# Changing a minibinder against an archaeal SCP2 domain

The target is an SCP2 domain-containing protein from Archaea.

Target sequence: MVKYLSTEWAEQAKKKILTELDKAKDLKNMNASLLNVVQNVPPDNKTVYFYFKFVDGNLEELITGSDESIKQKNAEFTITGDYTTFVKISDGTTSSAMALLKGRVKLAGNKMKALTITKPIDTFNACIKKIETEY

Starting minibinder: DDDEDETDAEAFLKLARRINNGGDELDSFLFALFPDAGFDITNILRNISDDDSKILLDAKAKALQ

Backbone model:
């Protein structure tokens, strides 16, 4: 069991994606980069970043942390919200789409392109949901 | 966990009403995030009024245009 958004969690996420998902069939040869800005993370109520990048369905980068360098990755999409909302998305209590609809997270980026990648992003989220996670 | 949160059905009905009343680009984007809304429409409709059911069906029809 690993702590949500920890380095260990990020390493397990990378491993699951690389071993369980096919770049074409599951990830649809996706080209996208996404920054999750997770606010009010306990115990310090700090902001923690979770960044990932796919090129032609290959995971190029997946990192977590509070470092300014992660924030400055110039991700194509940014999703910002409170820690408690991200926990609910991560454990499957709610979906990213429902969180967006209710205004619990905010999406920055090209909305038309966001619609084209919803399936591989859902597959990505379903994959990392399998990580034995402590919140 | 003390939040006064809308149910998923209430939130989706509000969106459907906005679409039926000439929703903007953000409303259309939010509706499109639920491509299987047709699968879940039956569950949402289970305990809602006939008027609310019509609101959902009209919004779905507009979204398919």
């Amino acid at each position: 069991m690993v702590k949500y958004l920890s380095t260990e969690w990020a390493e397990q996420a990378k491993k699951k994606i690389l071993t369980e998902l096919d770049k074409a069939k599951d990830l649809k040869n996706m080209n996208a980069s996404l920054l999750n800005v997770v606010q009010n993370v306990p115990p310090d109520n700090k902001t923690v970043y979770f960044y990932f990048k796919f090129v032609d369905g290959n995971l190029e980068e997946l990192i977590t942390g509070s470092d300014e360098s992660i924030k400055q990755k110039n991700a194509e999409f940014t999703i910002t919200g409170d820690y408690t909302t991200f926990v609910k998305i991560s454990d499957g209590t709610t979906s990213s789409a429902m969180a967006l609809l209710k205004g619990r997270v905010k999406l920055a980026g090209n909305k038309m392109k966001a619609l084209t990648i919803t399936k591989p992003i859902d597959t990505f989220n379903a994959c990392i949901k399998k990580i034995e996670t402590e919140y | 966990d003390d939040d006064e949160d809308e149910t998923d059905a209430e939130a989706f009905l509000k969106l459907a009403r906005r679409i039926n009343n000439g929703g903007d680009e953000l409303d259309s984007f939010l509706f499109a995030l639920f491509p299987d809304a047709g699968f879940d429409i039956t569950n949402i409709l289970r305990n809602i009024s006939d008027d609310d059911s019509k609101i959902l069906l009209d919004a779905k029809a507009k979204a398919l245009q």

Nothing here was tested at the bench: all structures and effects on binding are computed.

## L15I and L30F

The binder's L15, in helix 1, rests against the target's L101, while L30, in helix 2, touches both L100 and L101. This variant swaps the first for isoleucine and the second for phenylalanine.

Predicted affinity is far lower, and the starting design remains the working design. The model finds no reliable placement for the binder. A branch near the backbone or a bulky ring may fit poorly against the target's leucines, but either change could be responsible.

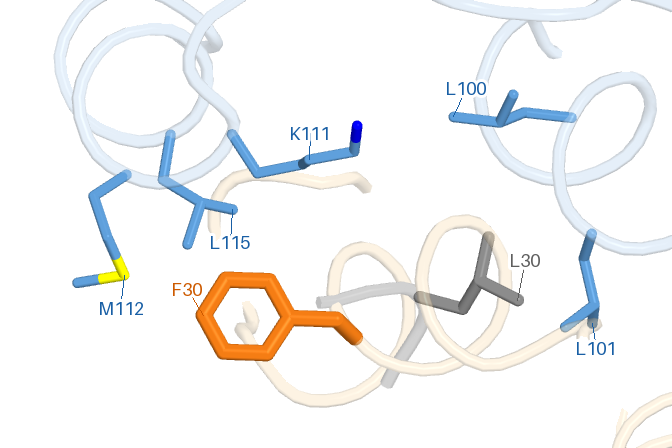
L30F near the target's L100, L101 and L115, with the old side chain in gray, the new one in orange and target residues in blue. Each close-up shows one of several predicted models, with close polar atoms joined by dashes; a bond that most other predictions lack is treated as absent in the text.

## L26H, A32K and A37S

In binder helix 2, L26 only grazes the target's K111, and A32 lies against its L115. The binder's loop residue A37 has no lasting contact.

This variant is expected to be a stronger binder, and it becomes the working design with all three changes. H26 hydrogen-bonds to the target's K111, which leucine's side chain cannot do. K32 still packs against L115, plausibly through its long hydrocarbon stem, and S37 stays clear of the target. Elsewhere, the binder's D40 gains a hydrogen bond to the target's S95, while A11 loses touch with L101. The new polar contacts may explain the gain, though no single change can take the credit.

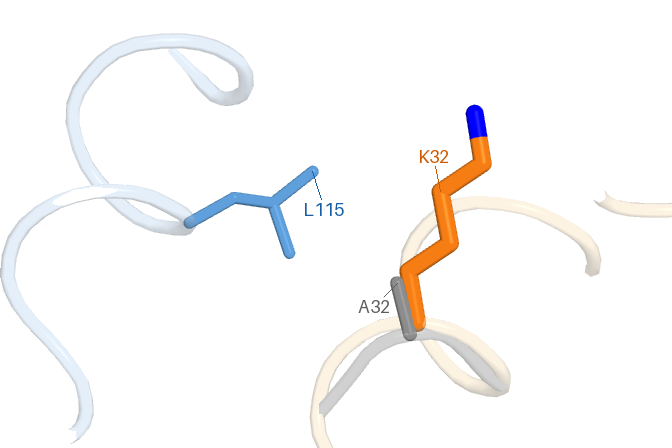
A32K beside the target's L115.

## A11L and D40E

A11, in binder helix 1, touches the target's K102, and D40, in helix 3, holds the hydrogen bond to the target's S95. Both side chains grow here.

The pair comes out far behind in the prediction. L11 reaches the target's M98 and L101 as well as K102, but E40 lets go of S95. The binder also loses its D8 salt bridge to K102, its F12 packing against L101 and its H26 hydrogen bond to K111. Extra bulk may nudge the binder out of position, so that one residue's new contacts come at its neighbors' expense.

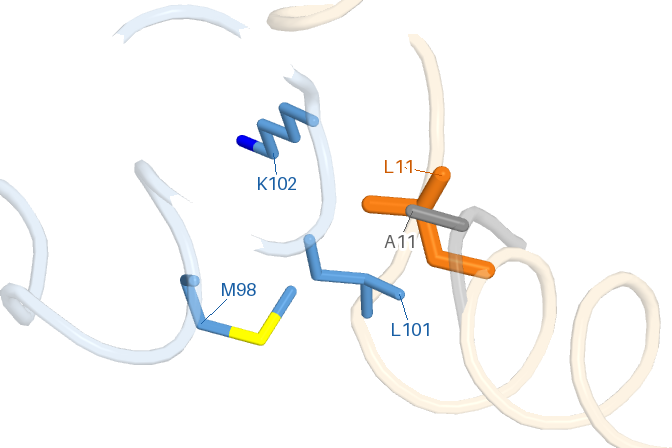
A11L with the target's M98, L101 and K102.

## L33M and F34Y

L33, in binder helix 2, sits against the target's A97, L100 and L115. F34, in the loop just after it, covers the target's A97, M98 and L101.

These changes are predicted to destabilize the complex severely. M33 keeps the leucine's partners, but Y34 loses A97, and the binder's D40 no longer bonds to S95. Tyrosine's hydroxyl may be awkward on this nonpolar patch, though methionine's flexibility could also carry a cost.

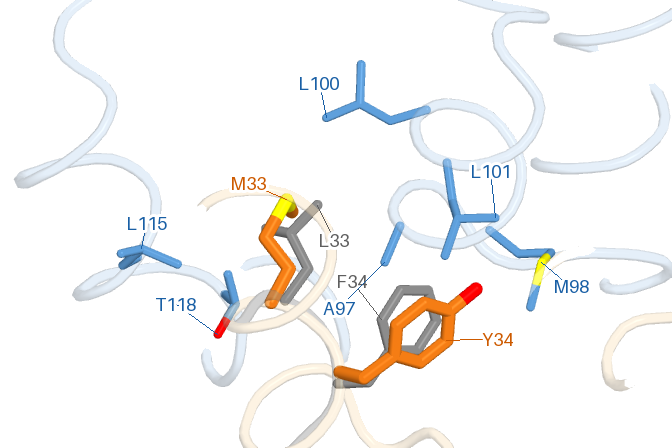
L33M and F34Y among the target's A97, M98, L100, L101 and L115.

## D1E, D8L and L30M

The binder's N-terminal D1 forms a salt bridge with the target's K88. D8, in helix 1, forms another with K102 and leans on M98, while L30 meets the target's L100 and L101.

The variant badly underperforms in silico, with no trustworthy bound arrangement. Glutamate preserves the charge at position 1, but leucine at position 8 cannot pair with a lysine. That loss, or a poorer fit of methionine at position 30, could be the cause.

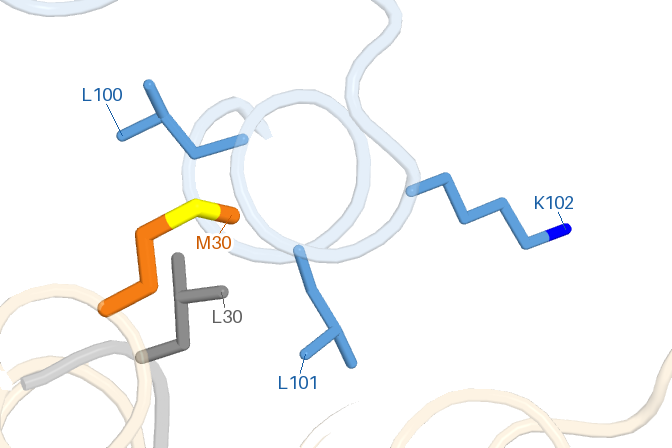
L30M near the target's L100, L101 and K102.

## D8A and L30F

Here alanine replaces binder D8, the partner of the target's K102 and M98, and phenylalanine replaces L30, which lies against L100 and L101.

The result is expected to be a much weaker binder, and the model cannot settle on how it docks. Alanine removes the salt bridge along with most of the side chain. Both variants containing L30F have now lost a clear binding position, which casts suspicion on the ring without isolating its effect.

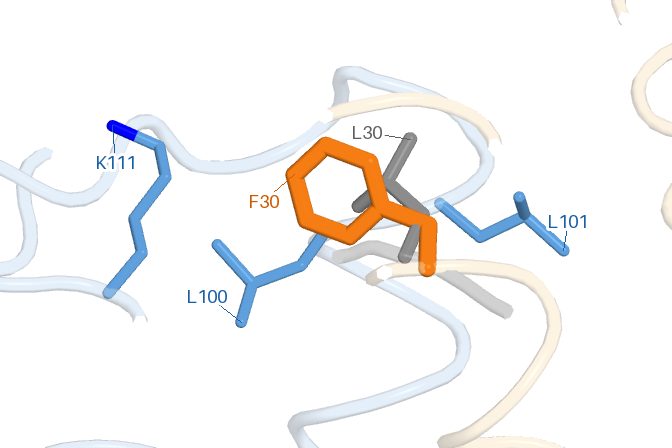
L30F with the target's L100, L101 and K111.

## F29M, L33I and I44M

F29, in binder helix 2, spreads across the target's L107, K111, A114 and L115. One turn along, L33 meets A97, L100 and L115, while I44 in helix 3 just brushes the target's M98.

Predicted affinity drops sharply, and the binder's placement becomes uncertain. All three replacements are hydrophobic, so shape probably matters: methionine lacks phenylalanine's broad, flat face, and isoleucine branches closer to the backbone than leucine.

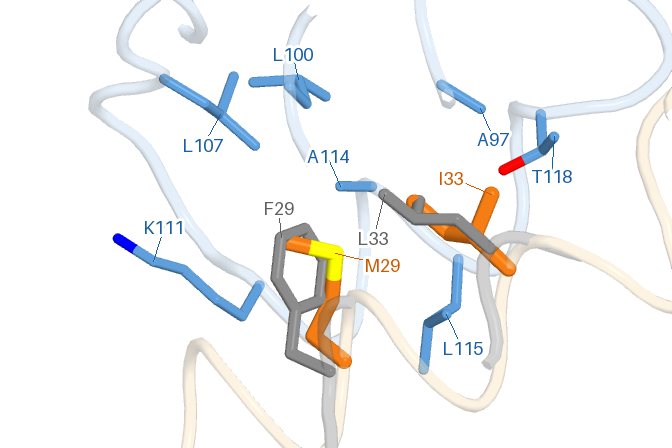
F29M and L33I near the target's A97, L100, L107, K111, A114 and L115.

## L30I, K32L and F34I

These changes run along binder helix 2 and into the next loop. L30 contacts the target's L100 and L101, K32 contacts L115, and F34 contacts A97, M98 and L101.

In the prediction, this variant falls well behind the working design. Each new side chain keeps its predecessor's partners, but the surroundings shift. The binder's L33 and D36 pick up the target's T118, and A11 regains L101. Meanwhile F12 leaves L101, L33 leaves L100, and the H26 hydrogen bond to K111 disappears. Touching the same residues, it seems, does not guarantee an equally good fit.

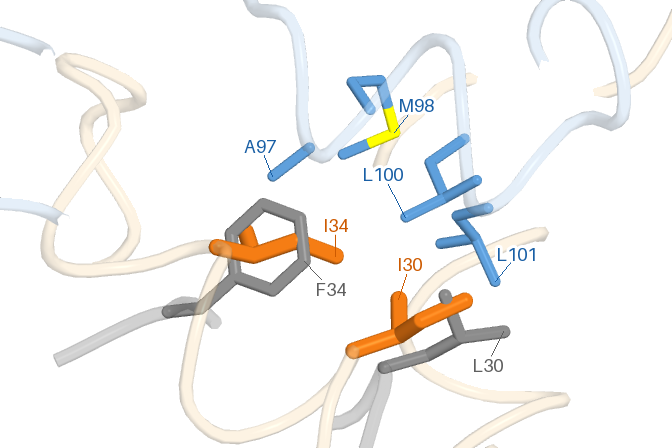
L30I and F34I against the target's A97, M98, L100 and L101.

## E4I and F34W

E4, in the binder's N-terminal loop, makes only glancing contact with the target's R104. F34 lies over the target's A97, M98 and L101.

The model predicts a far less stable complex. I4 has no consistent partner, although the binder's D3 now rests against R104. W34 keeps M98 and L101 but misses A97. The binder's H26 still touches K111 without hydrogen-bonding to it, and the bond from D40 to S95 is gone. The larger ring may be unable to sit as phenylalanine does.

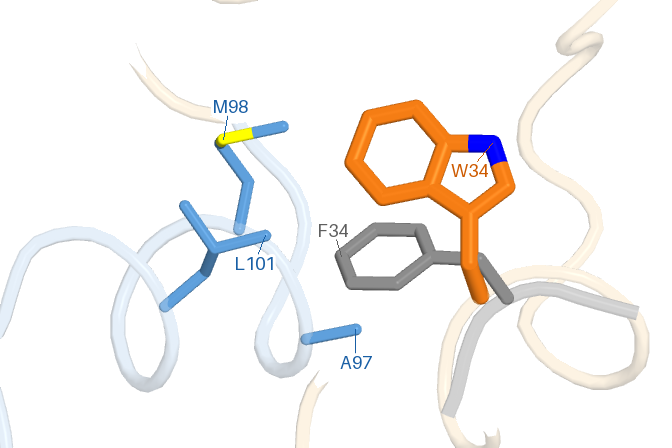
F34W over the target's A97, M98 and L101.

## H26L, K32L and L56I

Binder H26 hydrogen-bonds to the target's K111, and K32 lies along L115. L56, in binder helix 4, has no regular contact with the target.

Predicted affinity is much lower, and no convincing complex emerges. Returning to leucine at position 26 removes a hydrogen-bonding group. Yet the starting design docked with that leucine, so K32L or an effect of L56I on the binder's fold may well contribute.

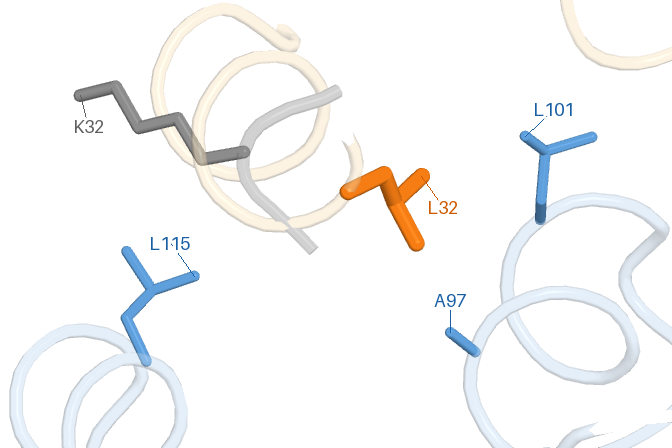
K32L, laid onto the earlier design's pose, near the target's A97, L101 and L115.

## F34Y and D40E

This variant adds a hydroxyl to binder F34, which covers the target's A97, M98 and L101. It also lengthens D40, the partner of the target's S95.

It underperforms in silico by a wide margin. Y34 retains only M98, and E40 makes no lasting contact. Both changes are chemically conservative, but the nonpolar patch may disfavor a hydroxyl, and the serine bond may depend on aspartate's shorter reach.

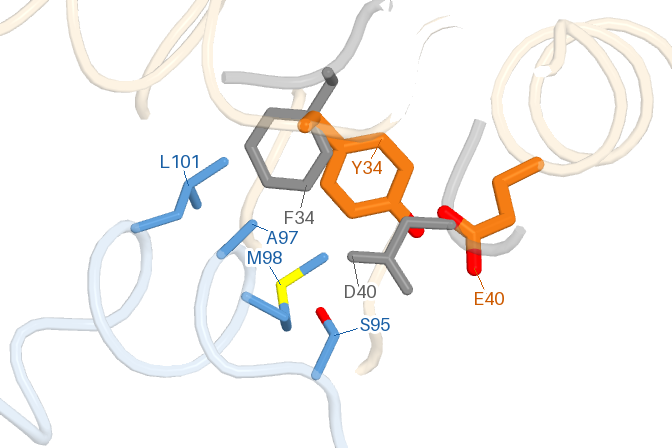
F34Y and D40E with the target's S95, A97, M98 and L101.

## D1E, F12W and F29M

Binder D1 pairs with the target's K88, and F12, in helix 1, rests on L101. F29 spans the target's L107, K111, A114 and L115.

Together these changes are predicted to destabilize the complex greatly, leaving no dependable docking position. The same happened with the earlier F29M variant, consistent with a need for an aromatic ring there. Crowding by W12 is another possibility, and D1E has not been tested alone.

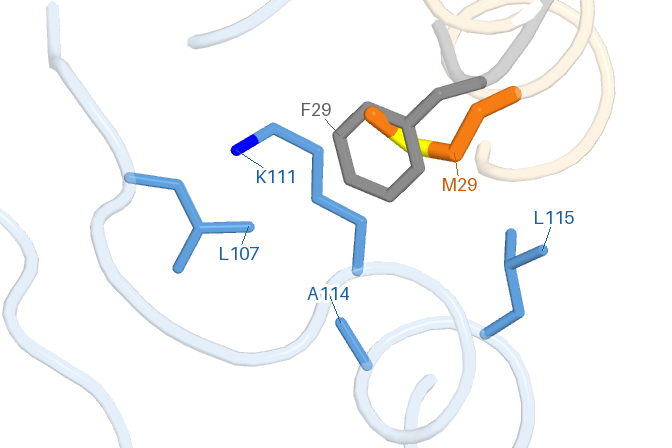
F29M near the target's L107, K111, A114 and L115.

## L15I and D40W

L15, in binder helix 1, touches the target's L101, and D40 bonds to the target's S95.

This variant is expected to be a weaker binder. I15 still reaches L101 and the binder's F12 gains M98, but W40 finds no stable partner. Losing the serine hydrogen bond is a plausible cost. The binder does dock with L15I here, which points further toward L30F as the trouble in the first variant.

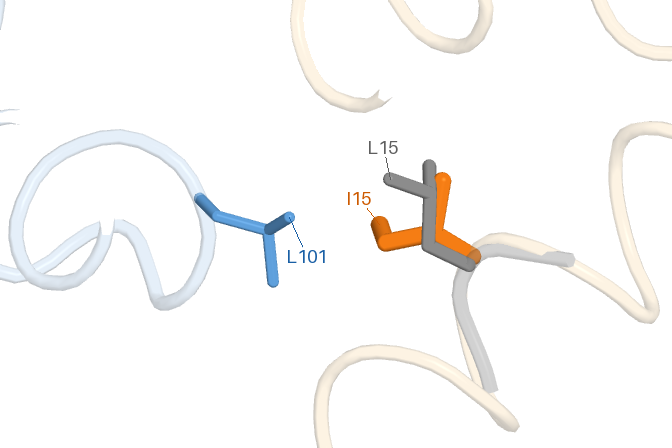
L15I beside the target's L101.

## D1W, F12V and F34L

Binder D1 makes the salt bridge to the target's K88. F12 and F34 both meet the target's L101, with F34 extending to A97 and M98.

The variant comes out behind in the prediction. W1 hardly reaches K88, V12 only skims L101, and L34 keeps L101 alone. The binder's D36 now packs against and hydrogen-bonds to the target's T118, and H26 adds packing against K111, but D40 loses S95. The smaller side chains probably leave the hydrophobic patch less well covered.

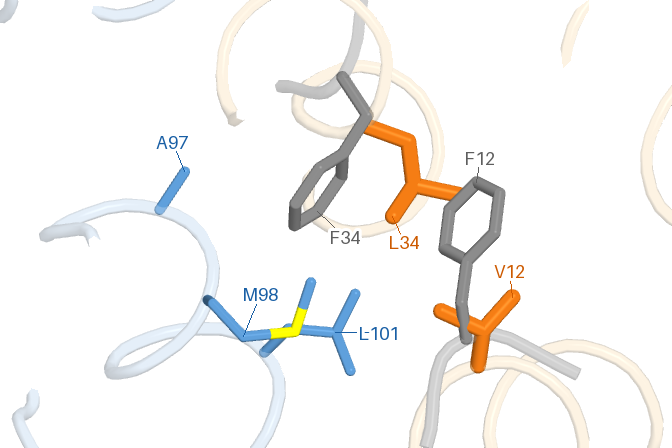
F12V and F34L with the target's A97, M98 and L101.

## F12L, F29W and F34Y

Three binder phenylalanines change together. F12 touches the target's L101; F29 touches L107, K111, A114 and L115; and F34 touches A97, M98 and L101.

Predicted affinity is lower than the working design's. L12 makes only faint contact with L101, Y34 again misses A97, and D40 loses S95. W29 gives up A114 but keeps its other partners and hydrogen-bonds to the backbone of K111. The binder's D36 and G38 also gain backbone hydrogen bonds with the target's T118 and D122, and F39 reaches M98. Poorer packing at positions 12 and 34 may outweigh these additions.

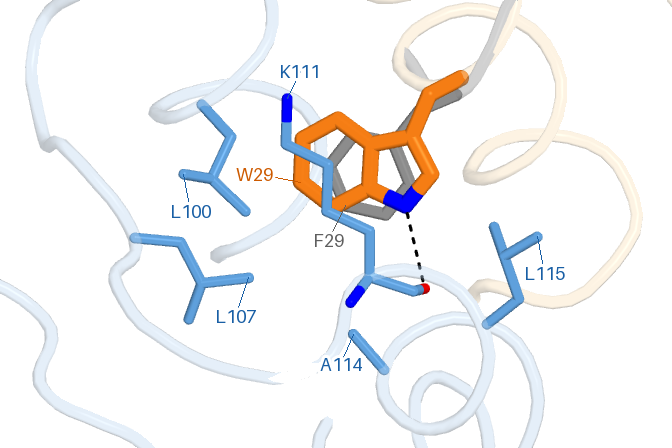
F29W among the target's L100, L107, K111, A114 and L115.

## D24S and F29W

D24 sits in a binder loop with no sustained target contact. F29 lies across the target's L107, K111, A114 and L115.

This variant outperforms the working design in silico, and both changes are kept. S24 stays off the target, and the binder's L33 loses A97. W29 again packs against L107, K111 and L115 and hydrogen-bonds to the K111 backbone. Tryptophan offers a broad aromatic face plus a ring NH that phenylalanine lacks, a likely advantage that the previous variant's other changes may have masked. An indirect contribution from D24S cannot be excluded.

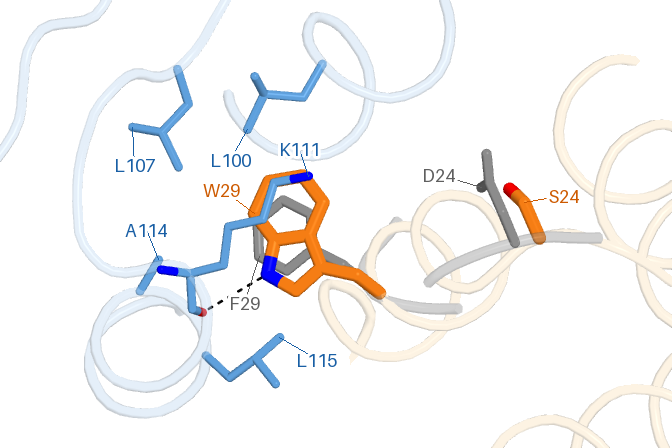
The D24S and F29W variant, with the target's L100, L107, K111, A114 and L115.

## The final design

The best design overall carries D24S, L26H, F29W, A32K and A37S. It has a confidently modelled interface and comes out far ahead of the starting design in the prediction.

Final sequence: DDDEDETDAEAFLKLARRINNGGSEHDSWLFKLFPDSGFDITNILRNISDDDSKILLDAKAKALQ

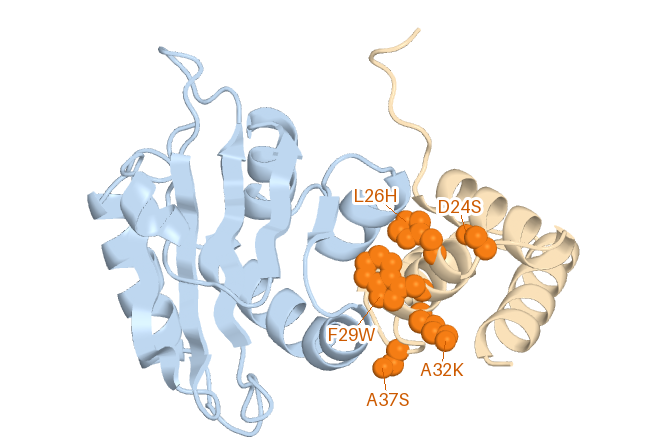
The final complex, with the target in pale blue, the binder in pale orange and side chains that differ from the start as orange spheres.

## What this target wants from a binder

The predictions favor closely fitted hydrophobic side chains over the target's A97, M98, L100, L101 and L115. In the binder, that means leucine at positions 15, 30 and 33 and phenylalanine at 12 and 34. Position 29 does best with an aromatic ring, and the top design uses tryptophan to cover L107, K111 and L115 while bonding to the K111 backbone.

Around this core, the favored design has specific polar partners: binder D8 for the target's K102, H26 for K111 and D40 for S95. The binder's E6 adds a backbone hydrogen bond with K102. A small A11 fits beside K102, K32 lies along L115, and P35 rests on K119.

The predictions argue against replacing binder L30 or F34, even with similar residues, and against methionine at 29, added bulk at 11, a longer side chain at 40 or losing the charge at 8. Every variant combined several changes, so these preferences are inferences, best supported where a pattern recurs.